# Fitting a nanobody to the acidic helices of a Dabb family protein

A surface crowded with carboxylates is an awkward thing to bind. Each acid prefers water unless it is offered a good polar partner, yet a binder has to get past those acids to reach the nonpolar side chains between them. That is the problem posed by a helical site on a Dabb family protein from Cyanobacteriota.

The target sequence: MNVYSILLTGLTLGSFSVSLPVSREVQRRHANSSIVRHIVLVDLKPEVSQAEIDELVEVGLYQLQKIPGVLTLEFGETARDDRPVHIGDYDLAIYMEFENLADLDRYRSHPVHEDFVADYQHLWDGIRVLDFYGQSLDR

The starting binder, a 115-residue nanobody: QVQLQESGGGLVQAGGSLRLSCAASGSISDKGIWTWYRQAPGKQREWVATMLPDGHALYASSVEGRFTLSRDNAKNTVYLQMNSLKPEDTAVYYCNLRQWGRHYWGQGTQVTVSS

None of these binders has been made or assayed, and all structures and outcomes are computed. Numbering runs sequentially along each chain, with no antibody scheme applied.

In the starting model, the binder's framework residues Y37, R45 and W47 cover the target's A51 to E58 stretch. From CDR2, L52, H56 and L58 gather around target Y62, while D54 pairs with target K66. CDR1 and CDR3 reach the helical segment from target D115 to H122. Each variant is built on the best design so far, the incumbent, and compared with it.

1. The D54->V + R98->K mutant should bind the target far less avidly than the incumbent. In the starting binder, D54 in CDR2 forms a salt bridge with target K66, and R98 in CDR3 forms one with target E55 while hydrogen bonding to target Y120. Valine gives up a charge, whereas lysine keeps one. The variant has no reliable docked model, and this pair alone cannot tell us which mutation is responsible.

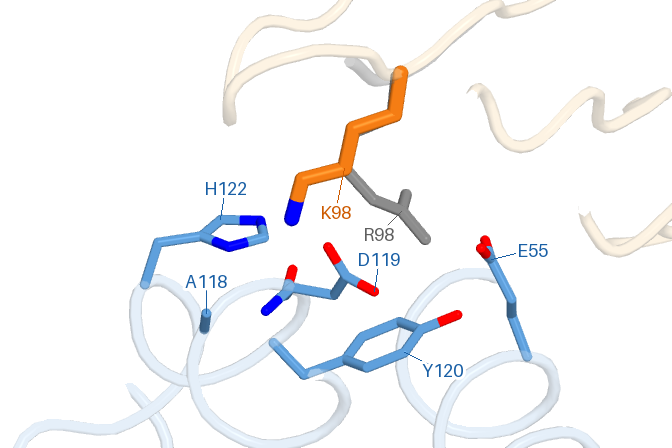
R98->K, overlaid on the earlier pose near target E55, Y120 and H122, with the old side chain in gray, the new one in orange and target residues in blue. Here and below, any dashes link polar atoms that lie close in one sampled model; the text follows the consensus of the predictions, so the two can differ.

2. The binder with H103->E should bind far more avidly than the incumbent. The CDR3 histidine hydrogen bonds to target H122. The glutamate's only notable feature in this model is its closeness to target E52, a like charge that would ordinarily be a liability. The contacts do not explain the gain, but E103 is carried forward.

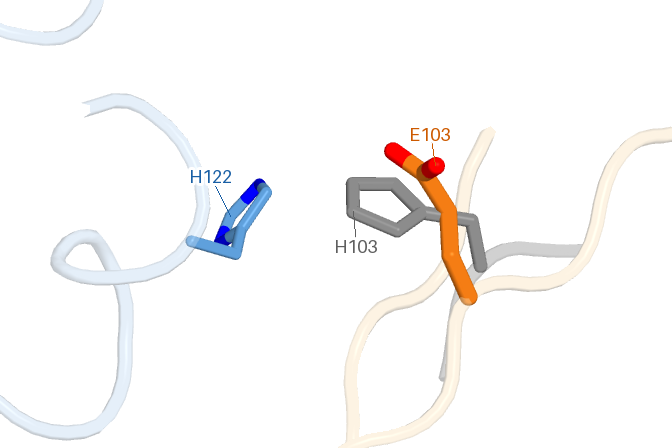
H103->E, shown with target H122.

3. For R98->K by itself, the predicted effect on binding is favorable. Lysine keeps the salt bridge to target E55 and lies against target Y120, where arginine made a hydrogen bond. Elsewhere, binder R45 gains a salt bridge to target E52, and binder T50 meets target V59. The slimmer cation may let the surfaces settle together. K98 joins the incumbent, and suspicion for the first variant's loss shifts to D54->V.

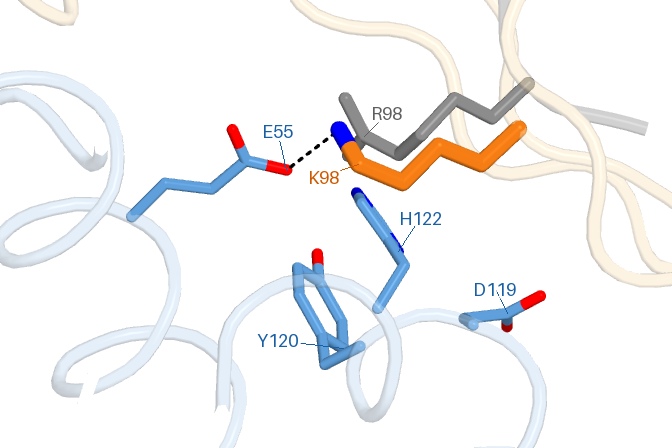
R98->K among target E55, D119, Y120 and H122.

4. In this binder, I33->L + L58->F is predicted to reduce binding sharply. At CDR1 position 33, leucine rests on target D119 and Y120, just as isoleucine does. In CDR2, L58 spans target E58, V59 and Y62, but phenylalanine holds on to Y62 alone. A flat ring may fit this spot poorly, although the two mutations are not separated.

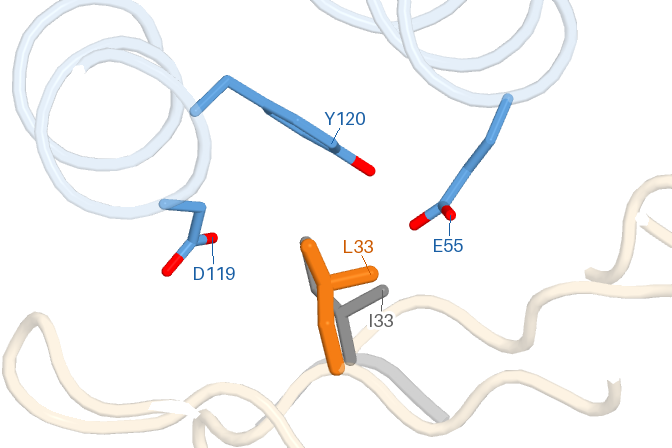
I33->L beside target E55, D119 and Y120.

5. L52->E + L58->Y greatly weakens predicted binding. Both CDR2 leucines cover target V59 and Y62, with L52 also reaching target Q63. Neither replacement keeps a stable contact, and the nanobody docks differently. A likely reading is that a carboxylate and a bulky phenol together spoil a snug nonpolar patch on an already acidic surface.

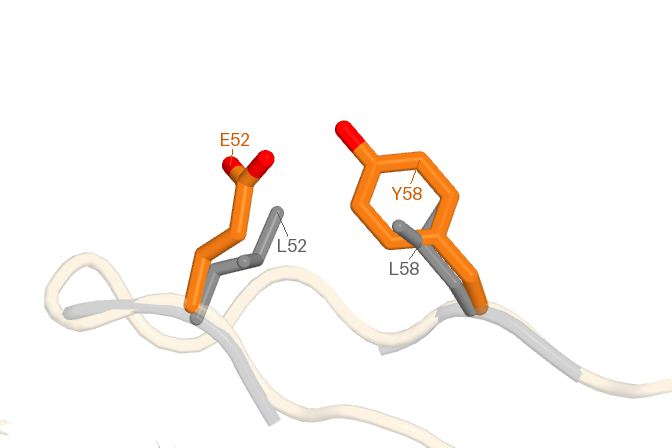
L52->E + L58->Y, with the old binder overlaid on the variant's pose and no target residue near enough to draw.

6. The computed binding verdict for D54->T is much worse. The binder's aspartate hydrogen bonds to target Y62 as well as pairing with target K66, and with threonine no convincing complex emerges. Because this mutation comes alone, it shows that the position matters. A small, neutral hydroxyl group apparently cannot stand in for the carboxylate.

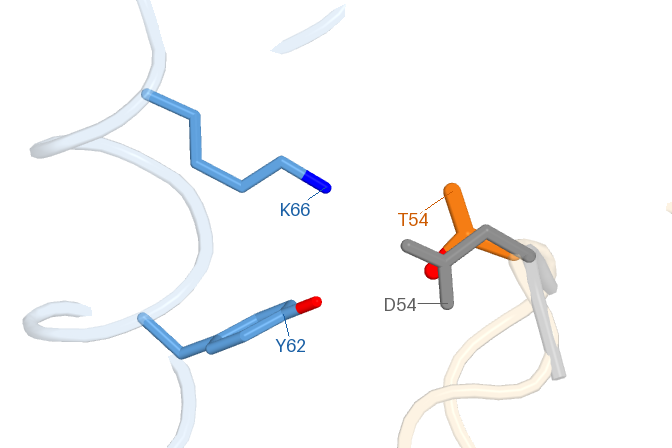
D54->T, overlaid on the earlier pose beside target Y62 and K66.

7. The I33->N mutant should bind less avidly than the incumbent. Isoleucine in CDR1 sits against target D119 and Y120, while asparagine only grazes them, along with target V59 and Q63. The two side chains are similar in size, so the loss probably comes from putting a polar amide where hydrocarbon suits the neighboring tyrosine ring.

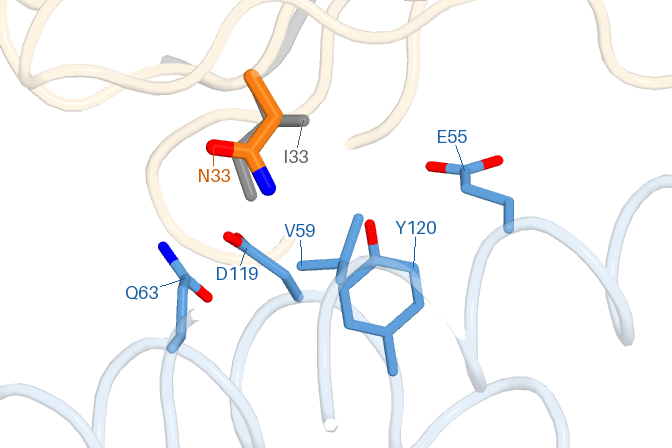
I33->N amid target V59, Q63, D119 and Y120.

8. With D54->E + L58->I, the binder is expected to bind less avidly than the incumbent. Glutamate keeps the charge at binder position 54, but its longer side chain merely brushes target Y62, Q63 and K66, losing the hydrogen bond and salt bridge. Isoleucine at position 58 retains target E58 and V59 but lets go of Y62. Either change could be costly, and both suggest that geometry matters here even when the chemistry is conserved.

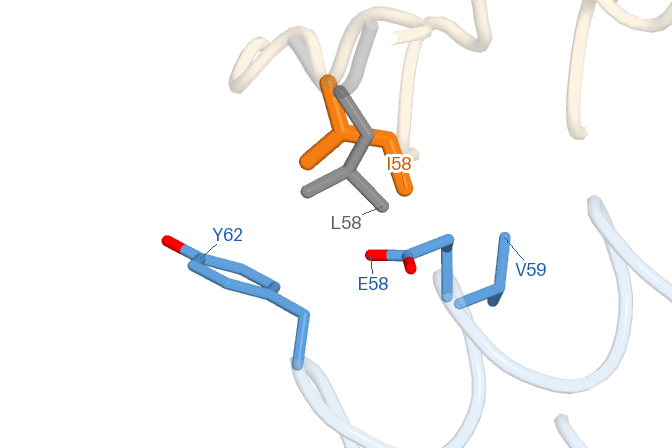
L58->I next to target E58, V59 and Y62.

9. For I33->V, the computed call on binding is neutral. Valine is one carbon shorter and makes only light contact with target D119 and Y120. Set beside the asparagine result, this suggests that staying nonpolar matters more at this CDR1 position than filling all the space. The incumbent keeps I33.

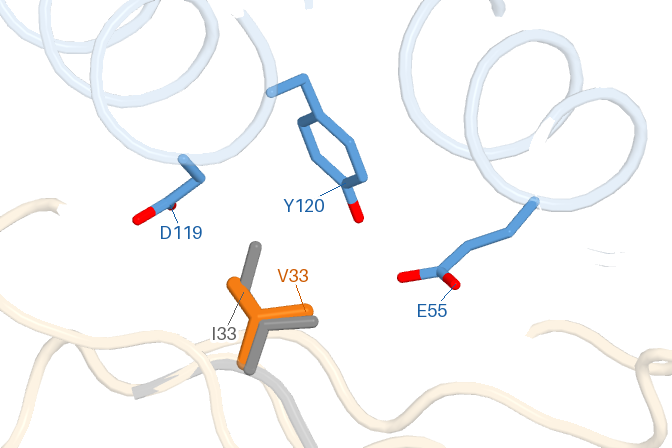
I33->V with target E55, D119 and Y120.

10. G32->N leaves predicted binding about where it was. Neither glycine nor asparagine makes lasting contact with the target from this CDR1 position. The loop seems able to accept a side chain here without profiting from it, and the mutation is not kept.

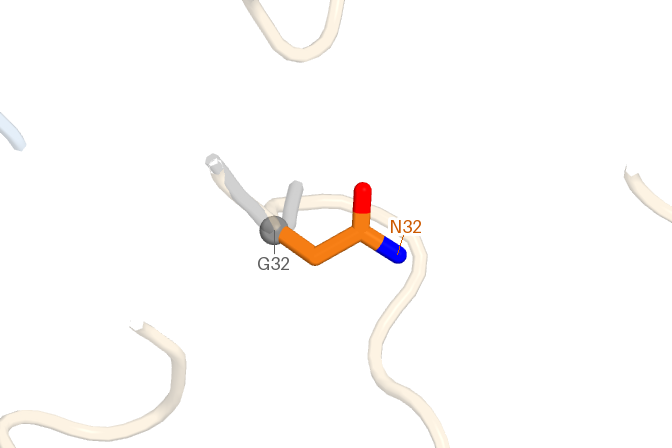
G32->N, with no target residue close enough to be drawn.

11. L52->F + D54->L is expected to weaken binding severely. The pair puts a larger ring where binder L52 meets target V59, Y62 and Q63, and removes the carboxylate with which binder D54 engages target Y62 and K66. No dependable pose results. Losing the aspartate could be enough, so this says little about phenylalanine itself.

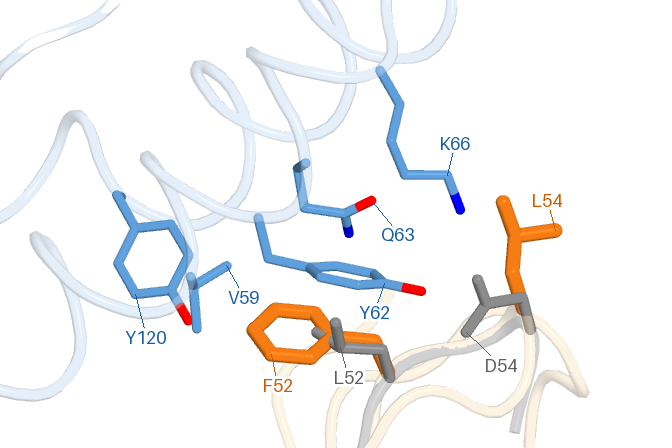
L52->F + D54->L, overlaid on the earlier pose near target V59, Y62, Q63 and K66.

12. For D54->M, the predicted binding verdict is far worse. The polar links to target Y62 and K66 disappear, and the nanobody adopts another pose, with methionine against target E55 and E58 and a backbone hydrogen bond to the latter. These new contacts evidently do not compensate. The binder's aspartate may help fix where CDR2 lands along the helix.

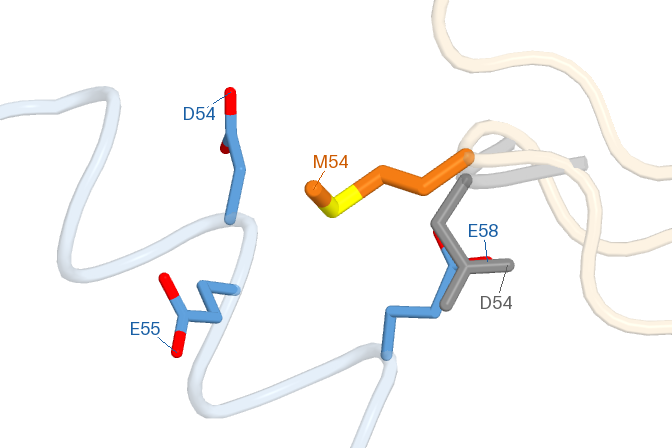
D54->M near target D54, E55 and E58, with the old binder overlaid on the variant's pose.

13. The K31->H + G32->T mutant should bind more avidly than the incumbent. In CDR1, K31 forms a salt bridge with target D115, whereas histidine lies against both D115 and D119 and hydrogen bonds to the latter. T32, like glycine, has no persistent target contact. Binder H56 gains a hydrogen bond to target Y62, and binder W100 settles onto target D115 and A118, while binder T50 loses target V59. A closer overall fit may outweigh an exposed ion pair, but neither mutation can be credited alone. Both are carried forward.

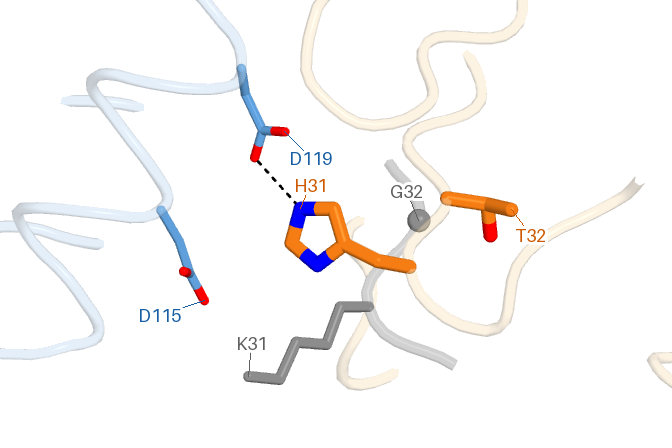
K31->H + G32->T beside target D115 and D119.

14. The binder with L58->W should bind much less avidly than the incumbent. Leucine fits against target V59 and Y62, and swapping it for tryptophan leaves no trustworthy model of the complex. The indole is probably too large for this part of CDR2. That agrees with the losses in the paired variants carrying phenylalanine or tyrosine here.

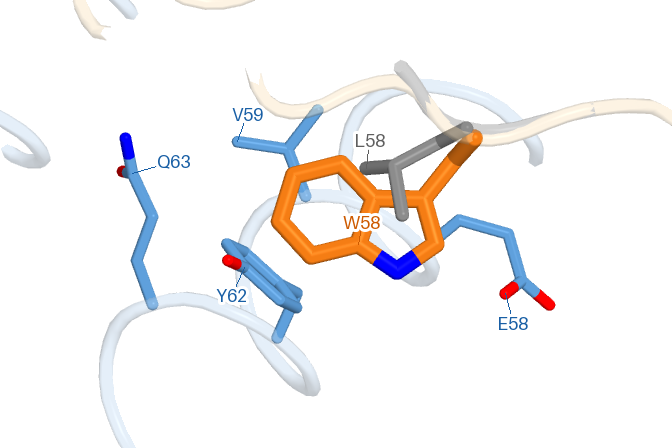
L58->W, overlaid on the earlier pose by target E58, V59, Y62 and Q63.

15. The prediction for L52->Q + H56->I is strongly unfavorable. Glutamine makes the CDR2 contact with target V59, Y62 and Q63 polar, and isoleucine cannot make the hydrogen bond that binder H56 offers target Y62. The variant's placement is too uncertain to read new contacts from. Both mutations disturb the surroundings of the same tyrosine, and their shares of the loss are unknown.

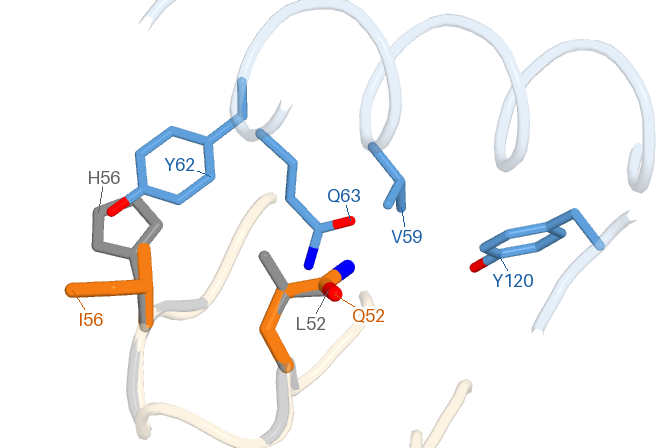
L52->Q + H56->I, overlaid on the earlier pose around target V59, Y62, Q63 and Y120.

16. I33->L + W100->F reduces modelled binding. Leucine again keeps the contacts with target D119 and Y120. In CDR3, tryptophan covers target D115 and A118, but the smaller phenylalanine only skims target D119. Binder H31 also loses its hold on D115 and D119, which new contacts from binder T50 to target V59 and binder K98 to target D119 do not offset. The indole may support the neighboring CDR1 contacts, though I33->L could contribute to the loss.

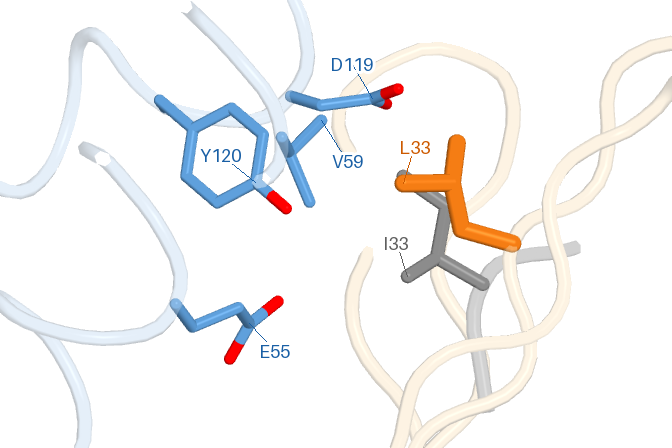
I33->L with target E55, V59, D119 and Y120.

17. L52->N is predicted to weaken binding drastically. Asparagine is close to leucine in size and branching, but with it in place of the CDR2 contact to target V59, Y62 and Q63, no credible pose is found. This single mutation points to a need for a nonpolar side chain, consistent with the pairs containing glutamate or glutamine. The phenylalanine pair leaves open whether a larger one could fit.

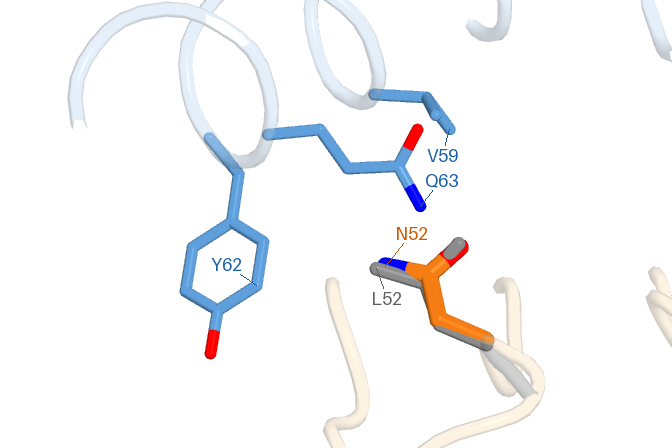
L52->N, overlaid on the earlier pose beside target V59, Y62 and Q63.

The best design overall is variant 13, carrying K31->H + G32->T + R98->K + H103->E. It has a confidently modelled interface and is predicted to bind far better than the starting nanobody.

Its sequence: QVQLQESGGGLVQAGGSLRLSCAASGSISDHTIWTWYRQAPGKQREWVATMLPDGHALYASSVEGRFTLSRDNAKNTVYLQMNSLKPEDTAVYYCNLKQWGREYWGQGTQVTVSS

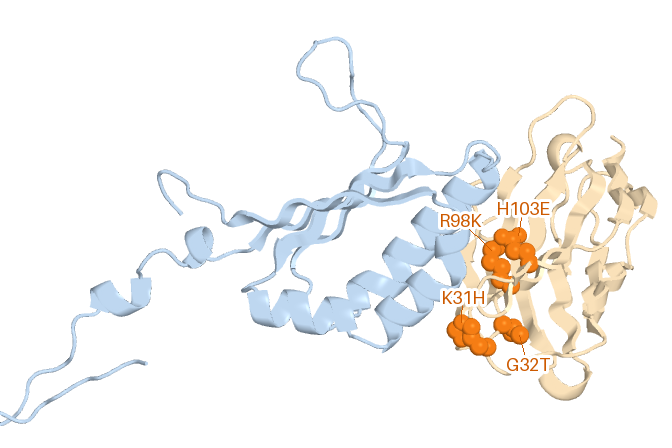
The whole final complex, with the target in pale blue, the binder in pale orange and side chains that differ from the start as orange spheres.

So what does this target want? The predictions favor compact nonpolar side chains over target V59 and Y62, supplied by binder L52 and L58, with H56 hydrogen bonding to the tyrosine. They also favor aspartate at binder position 54. Its salt bridge to target K66 appears in earlier models but not among the final contacts, yet every variant replacing it fares worse.

Around target E55, the favored arrangement is a lysine at binder position 98 for the salt bridge, with hydrogen bonds from binder T35 and Y37 and cover from W47. The last three are never varied, so their importance is inferred from contacts alone. Along target D115 to H122, the models favor isoleucine or valine at binder position 33, H31 together with T32, and probably the broad ring of W100. Binder E103 is strongly favored and hydrogen bonds to target H122 in the final model, although its closeness to target E52 leaves the size of that benefit unexplained.

The predictions argue against polar side chains at binder positions 33 and 52, bulky aromatics at 58, and neutral replacements at 54. Acidic as this surface is, they reward a close fit and well-placed polar partners, even when that means giving up a positive charge or adding a negative one.